The target was a secreted protein from Bauldia.

Target sequence: MMMRKLVSSVALLVMTAPAFAAEPFEGSWAYDCSIPAGDLVPTVIKDGKIVYYESECDIGSVTPVGTAGQAWKVTASCAGEGETWDRNMMLAVEVGNEGEPVQLIEVDLDAGYVVANRRCGD

Starting nanobody, numbered sequentially along the chain: QVQLVESGGGLVQAGGSLRLSCAASGFPIIIASVYWYRQAPGKEREWVAAIKGYGGTTEYADSVKGRFTISRDNAKNTVYLQMNSLKPEDTAVYYCYVSWQAKYWGQGTQVTVSA

Modelled complex:
Amino acid sequence: MMMRKLVSSVALLVMTAPAFAAEPFEGSWAYDCSIPAGDLVPTVIKDGKIVYYESECDIGSVTPVGTAGQAWKVTASCAGEGETWDRNMMLAVEVGNEGEPVQLIEVDLDAGYVVANRRCGD
Amino acid sequence: QVQLVESGGGLVQAGGSLRLSCAASGFPIIIASVYWYRQAPGKEREWVAAIKGYGGTTEYADSVKGRFTISRDNAKNTVYLQMNSLKPEDTAVYYCYVSWQAKYWGQGTQVTVSA
């Protein structure tokens, strides 16, 4: 009666994890990616964290804005230099001709500033 | 391009006052901690004052507490150092320093306090 599937289905499930596209806003970002790597400290967004030069934020909520998949409302809890604070942010990503992320727009909704960063390698 | 441009240095008599400016371009100053350093002839560069990013907490070297005040004008993207009750030992080149995605130094502005 029963031919049993082998373990192939198990291996299939495990091996697809690296195909996760990071959210389009994940990556290494800087105003000037031409700064030599030993001197550059990019903003890194990965694994639910935003890491800046002298601070780090834990991302709380991420809510898509609009339907294009290129903008989000983001909350975060940050710490640095002996202080803590909360942030309300907008993130938006500009994509290139092949859909690859090329620019990240960071808006701080409480402080009212905007920073544009380019996607840096690695 | 990120740039820091100091201004406001000059010659002043002891007991006088000067206000230094550090005008930043290429990033919003509110997101960075900004530091004033100074270097007198024949001495090592020393920290003077700091204003932290976001919350704006200020810190001062003991040698300048009560005489110097650091402040920030986010609309002008500029940090200031108000220097009062100046002493000859305050004579130095004053530098603005920022760490945001890289380390940035201004070119410095000379302060000379005559006895």

All structures and outcomes described here were predicted computationally, and none has been tested by experiment.

## Step 1: Ser33Val

Ser33Val, in CDR1 of the binder, was expected to leave affinity about the same. Serine had donated a hydrogen bond to target Glu81, whereas valine, which has no hydroxyl, only grazed target Glu54 and Glu81. Binder Tyr54 gained hydrogen bonds to target Arg87 and Asp108, which may have offset the loss. The starting design remained the current lead.

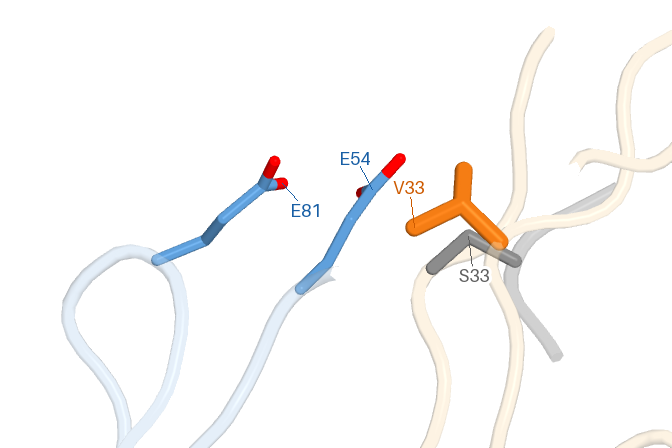
Ser33Val with target Glu54 and Glu81, showing the old side chain in gray, the new one in orange and target residues in blue. Each close-up shows one of several predicted models, with close polar atoms joined by dashes; the text counts only contacts that most of the models share.

## Step 2: Gly55Thr

The CDR2 substitution Gly55Thr was expected to enhance affinity and was carried forward. Glycine had made only marginal contact with target Glu83, while threonine both packed against it and formed a hydrogen bond to it. The gain probably came from placing a small hydrogen bond donor beside an acidic residue.

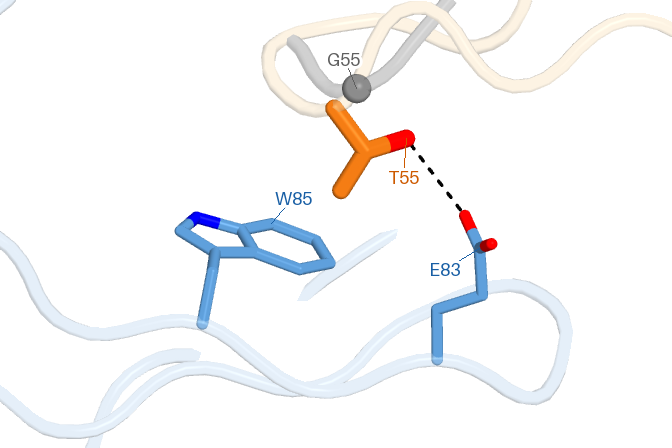
Gly55Thr beside target Glu83 and Trp85.

## Step 3: Ile31Glu

No appreciable change in affinity was expected from Ile31Glu in CDR1, and it was not kept. Glutamate preserved isoleucine's packing against target Tyr113 and added a hydrogen bond to it, but brought a negative charge close to target Glu106. Elsewhere, the binder lost hydrogen bonds to target Glu81 and gained others to target Tyr53 and Glu54. These effects may have cancelled.

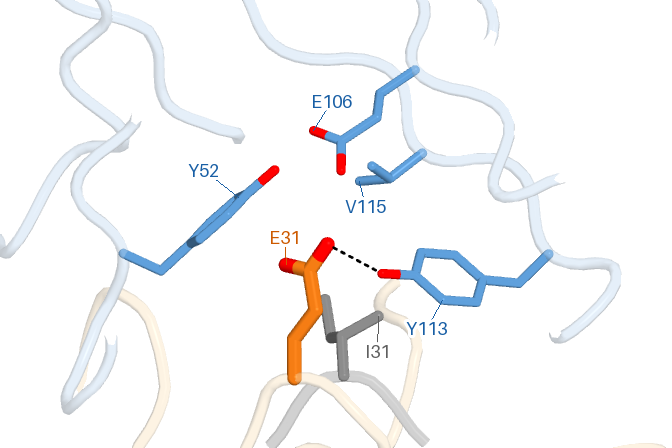
Ile31Glu among target Tyr52, Glu106, Tyr113 and Val115.

## Step 4: Ile31Ala

At the same position, Ile31Ala was expected to enhance affinity, and it joined Gly55Thr in the current lead. Alanine lay against target Tyr113, as isoleucine had. Neighboring binder Ile30 gained packing with target Ala111, while binder Ser99 lost its hydrogen bond to target Glu54. A smaller side chain may have let CDR1 settle more comfortably, though the contacts did not clearly explain the gain.

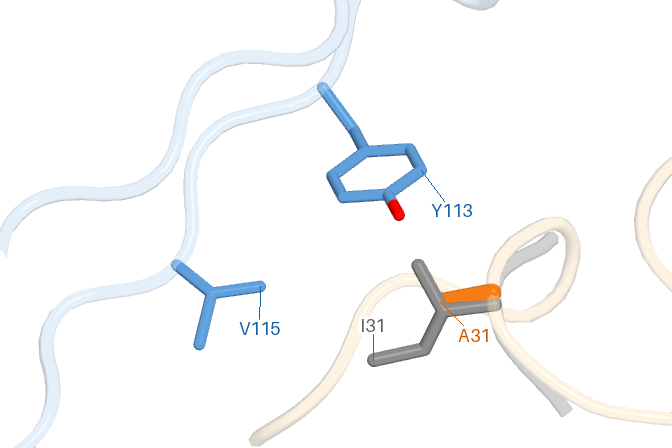
Ile31Ala with target Tyr113 and Val115.

## Step 5: Ser99Lys

In CDR3, Ser99Lys was expected to enhance affinity and was added to the current lead. Serine had rested against target Tyr53. Lysine kept that contact, extended its packing to target Glu54 and formed a salt bridge with that residue. Its long, flexible chain and positive tip appeared well suited to a site where an aromatic ring adjoins a carboxylate.

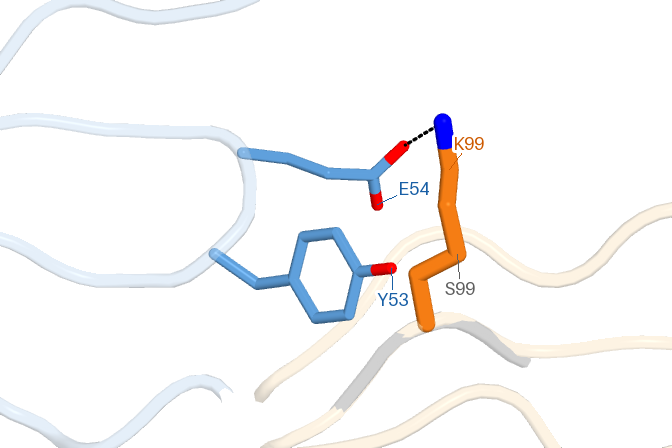
Ser99Lys next to target Tyr53 and Glu54.

## Step 6: Thr55Asp

Thr55Asp in CDR2 was expected to reduce affinity greatly, so threonine was retained. Threonine had formed a hydrogen bond to target Glu83 and packed against both it and target Trp85. Aspartate kept only the Glu83 packing and set one carboxylate near another, making charge repulsion a likely cause. The hydrogen bonds from binder Ser33 to target Glu81 and from binder Tyr54 to target Asp108 also disappeared.

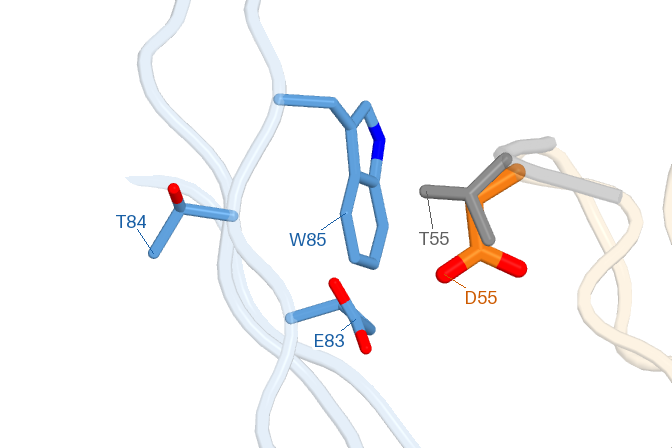
Thr55Asp with target Glu83, Thr84 and Trp85.

## Step 7: Thr55Trp

The substitution Thr55Trp was expected to reduce affinity and was set aside. Tryptophan still packed against target Glu83 and Trp85, but its hydrogen bond went to the backbone of target Thr84 instead of to Glu83. Binder Ser33 also switched its hydrogen bond from target Glu81 to Glu54. The large ring apparently could not compensate for losing threonine's polar contact.

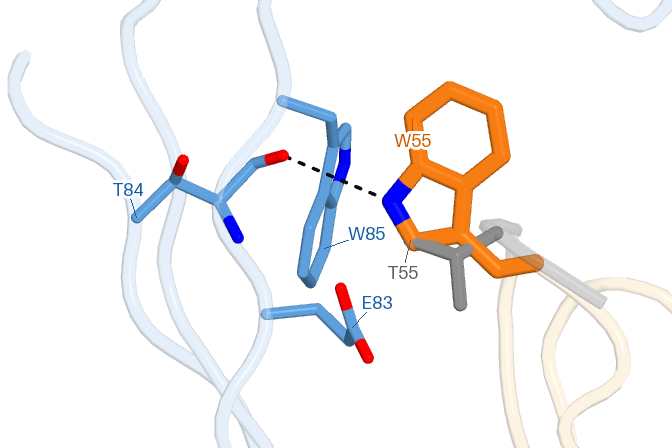
Thr55Trp alongside target Glu83, Thr84 and Trp85.

## Step 8: Lys99Trp

With Lys99Trp in CDR3, a large reduction in affinity was expected, and lysine stayed. Tryptophan lay against target Val41 and Tyr53 but gave up both the packing and the salt bridge with target Glu54. This suggested that added hydrophobic contact was a poor exchange for pairing with the target's negative charge.

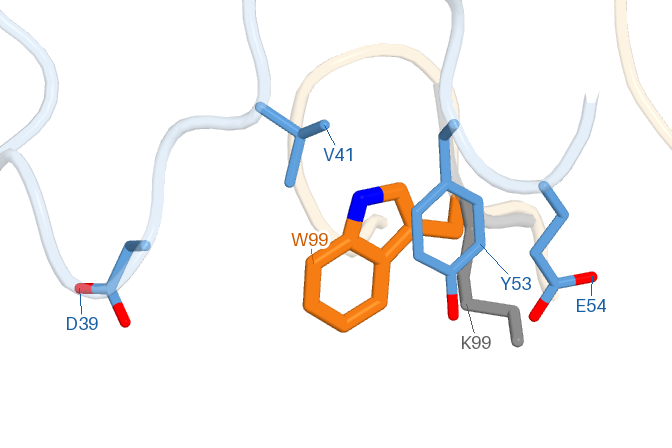
Lys99Trp among target Asp39, Val41, Tyr53 and Glu54.

## Step 9: Gln101Met

Gln101Met, also in CDR3, was expected to reduce affinity and was not adopted. Methionine preserved the packing against target Ala30 and the main-chain hydrogen bond with target Val41. Lacking an amide, it lost glutamine's hydrogen bonds to target Asn117 and the backbone of target Tyr31. Because the two side chains are similar in size, the polar end was probably what mattered.

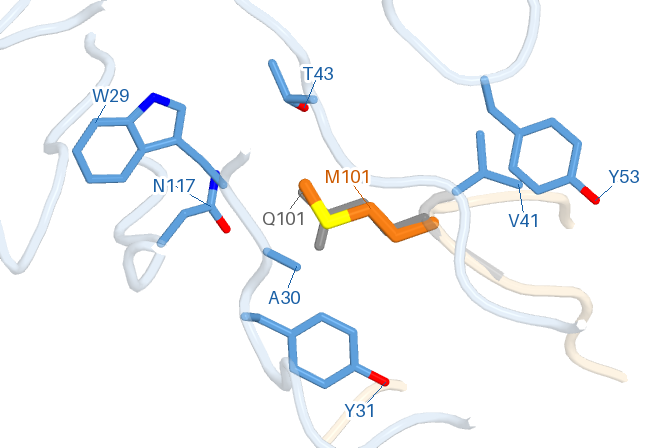
Gln101Met with surrounding target residues, including Ala30, Tyr31, Val41 and Asn117.

## Step 10: Gly26His

For Gly26His in CDR1, expected affinity was essentially unchanged, and the current lead stood. Glycine had scarcely reached target Tyr31, whereas histidine packed against it and formed a hydrogen bond. Binder Val2 also gained contact with that tyrosine, but binder Gln1 lost its backbone hydrogen bond to it. Contacts around this residue seemed to be redistributed with no net benefit.

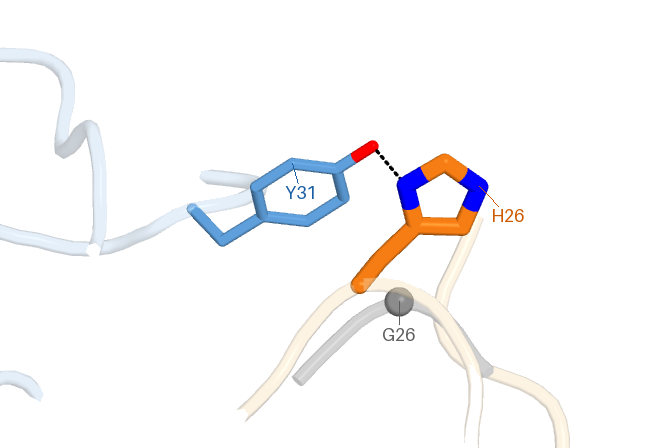
Gly26His beside target Tyr31.

## Step 11: Lys99His

Lys99His in CDR3 was expected to reduce affinity sharply and was discarded. Histidine packed against target Tyr53 and formed a hydrogen bond to it, but the salt bridge with target Glu54 was gone. Binder Tyr35 also lost its hydrogen bonds to target Glu54 and Glu81. Being shorter and mostly uncharged at neutral pH, histidine was probably a poor partner for this acidic patch.

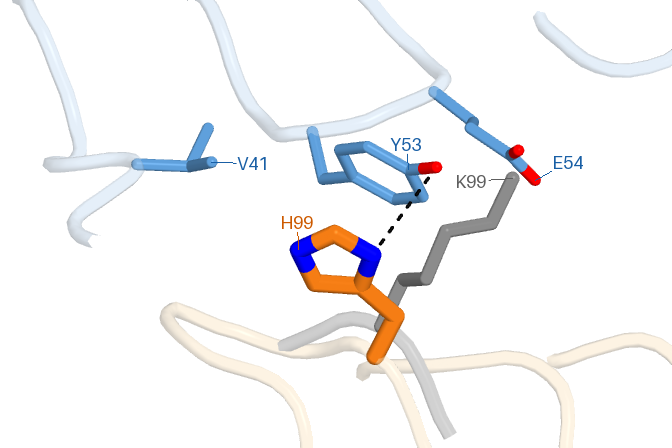
Lys99His with target Val41, Tyr53 and Glu54.

## Step 12: Lys99Phe

The substitution Lys99Phe was expected to reduce affinity, leaving lysine in place. Like tryptophan, phenylalanine contacted target Val41 and Tyr53 and no longer engaged target Glu54. Every aromatic replacement thus lost the salt bridge, which supported its importance. The contacts did not make clear why phenylalanine cost less than tryptophan or histidine.

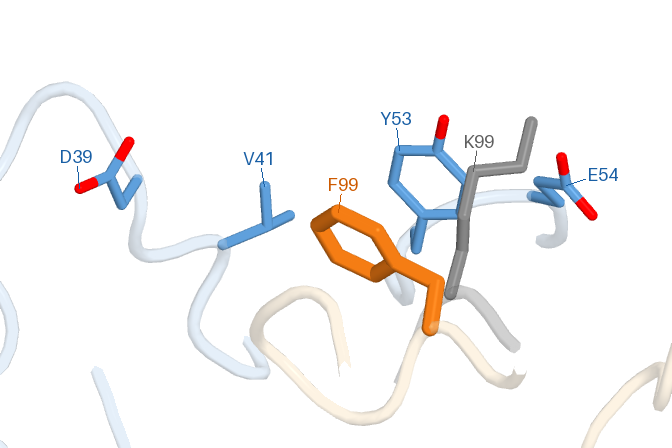
Lys99Phe among target Asp39, Val41, Tyr53 and Glu54.

## Step 13: Thr55Ser

In CDR2, Thr55Ser was expected to reduce affinity and was not carried forward. Serine stayed against target Glu83 but, despite its hydroxyl, made no hydrogen bond to it, and the packing with target Trp85 was lost. Binder Thr57 also ceased to pack against target Glu83. Threonine's methyl group may therefore have both supplied packing and oriented the hydroxyl.

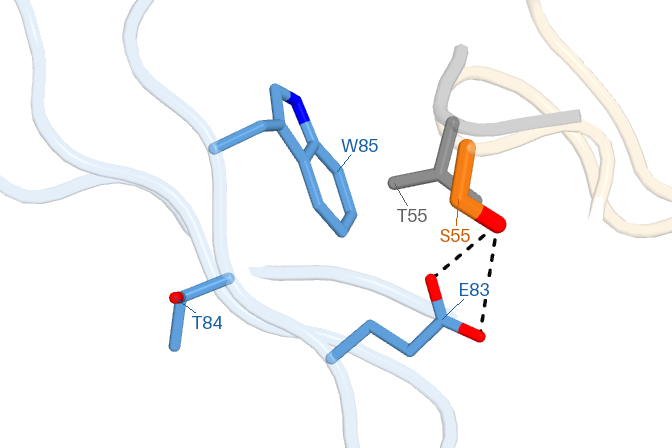
Thr55Ser next to target Glu83, Thr84 and Trp85.

## Step 14: Lys103Leu

From Lys103Leu in CDR3, a reduction in affinity was expected, so the current lead was kept. Both side chains packed against target Tyr53, and the direct contacts therefore offered no explanation. Binder Tyr35 lost its hydrogen bond to target Glu81, and removing a positive charge near an acidic surface may also have contributed.

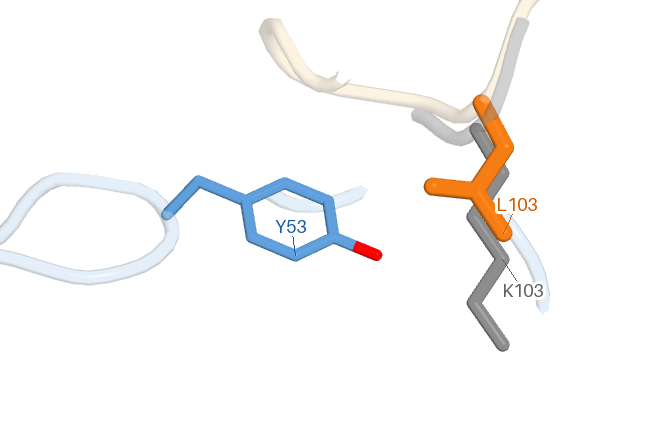
Lys103Leu beside target Tyr53.

## Step 15: Lys52Arg

Lys52Arg in CDR2 was expected to have little effect on affinity and was not retained. Arginine packed against target Glu81, as lysine had, and added a hydrogen bond to its backbone. Meanwhile binder Thr55 lost contact with target Trp85, and binder Tyr54 traded packing against target Asp108 for contacts with target Arg87 and Tyr113. The gains and losses appeared to balance.

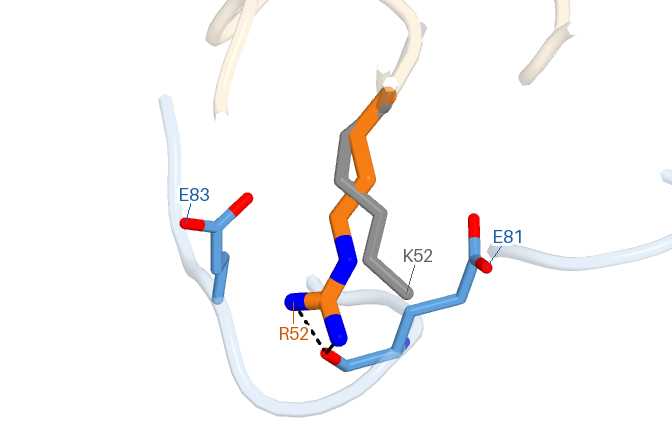
Lys52Arg with target Glu81 and Glu83.

## Step 16: Lys52His

With Lys52His, affinity was expected to stay close to that of the current lead, which kept its lysine. Histidine exchanged the packing against target Glu81 for packing against target Glu83 and Trp85 and a hydrogen bond to the backbone of target Gly80. These contacts may have made up for the hydrogen bond lost between binder Thr55 and target Glu83. A positive charge did not seem essential at binder position 52.

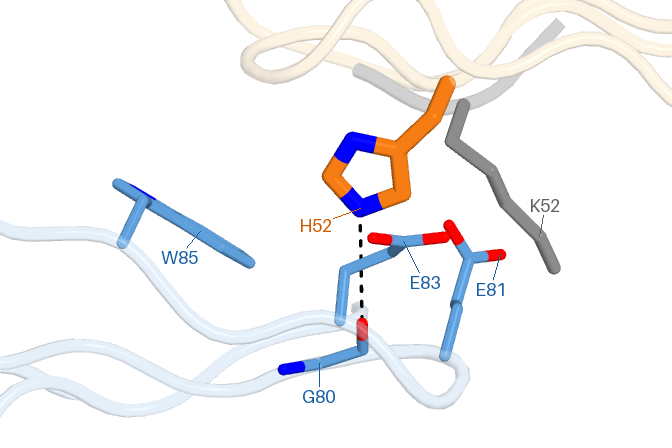
Lys52His among target Gly80, Glu81, Glu83 and Trp85.

## Step 17: Pro28Leu

The CDR1 substitution Pro28Leu was expected to reduce affinity and was dropped. Leucine kept proline's contacts with target Tyr113 and Val115 and also reached target Val114. However, hydrogen bonds from binder Tyr35 to target Glu54 and from binder Tyr54 to target Asp108 were lost, the latter replaced by one to target Arg87. Proline's rigid ring may have helped shape the loop in a way that extra packing could not replace.

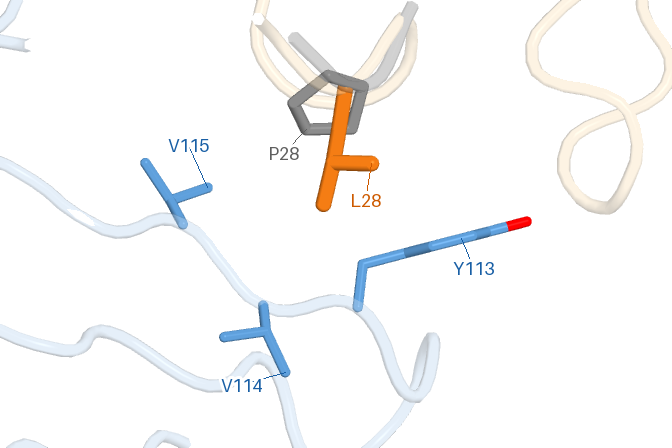
Pro28Leu alongside target Tyr113, Val114 and Val115.

## Step 18: Ala32Tyr

Ala32Tyr, in CDR1, was expected to reduce affinity and was not kept. Alanine had made no consistent contact with the target, and tyrosine only brushed target Tyr52. Binder Gln101 gained a hydrogen bond to target Thr43, while binder Thr55 lost its packing with target Trp85. These changes did not readily account for the result, although the added bulk may have disturbed the loop.

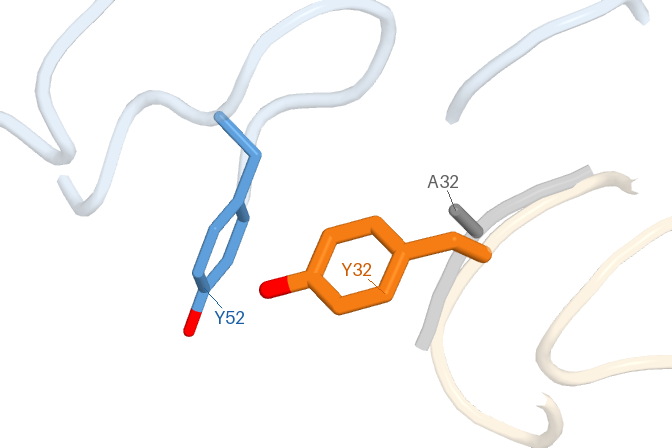
Ala32Tyr with target Tyr52.

## Final design

The best design overall was Ile31Ala+Gly55Thr+Ser99Lys. Together, these substitutions were expected to enhance affinity greatly over the starting nanobody, and the interface was predicted with confidence.

Final sequence: QVQLVESGGGLVQAGGSLRLSCAASGFPIIAASVYWYRQAPGKEREWVAAIKGYTGTTEYADSVKGRFTISRDNAKNTVYLQMNSLKPEDTAVYYCYVKWQAKYWGQGTQVTVSA

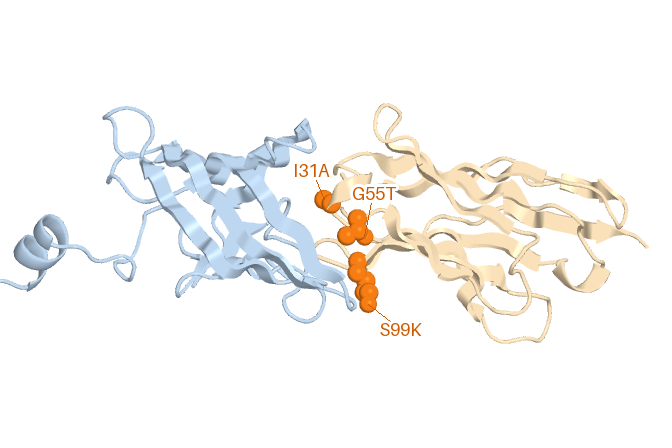
The final complex, with the target in pale blue, the binder in pale orange and the side chains that differ from the start as orange spheres.

## What the predictions favored

The predictions favored a binder that met the target's acidic Glu54, Glu81 and Glu83 with a positive charge and hydrogen bond donors. The clearest preferences in the binder were lysine at position 99, for a salt bridge with target Glu54, and threonine at 55, for a hydrogen bond to target Glu83 and packing against target Trp85. Binder Ser33, Tyr35 and Thr57 supplied further hydrogen bonds to these glutamates, and binder Tyr54 engaged target Trp85, Arg87 and Asp108.

Elsewhere in the binder, the predictions favored glutamine at 101, whose amide reached target Asn117 and the backbone of target Tyr31, and lysine over leucine at 103. In CDR1, they preferred alanine at 31 and 32 and proline at 28, with Pro28 and Ile30 lying against target Tyr113. Binder positions 26, 33 and 52 tolerated the substitutions tried, without an expected gain.

The changes most strongly disfavored were an aspartate at binder position 55, beside target Glu83, and tryptophan or histidine in place of binder Lys99. Phenylalanine at 99, serine or tryptophan at 55, methionine at 101 and bulkier residues at 28 or 32 were also expected to reduce affinity. Overall, the predictions rewarded well-placed polar groups and complementary charge more than added hydrophobic bulk.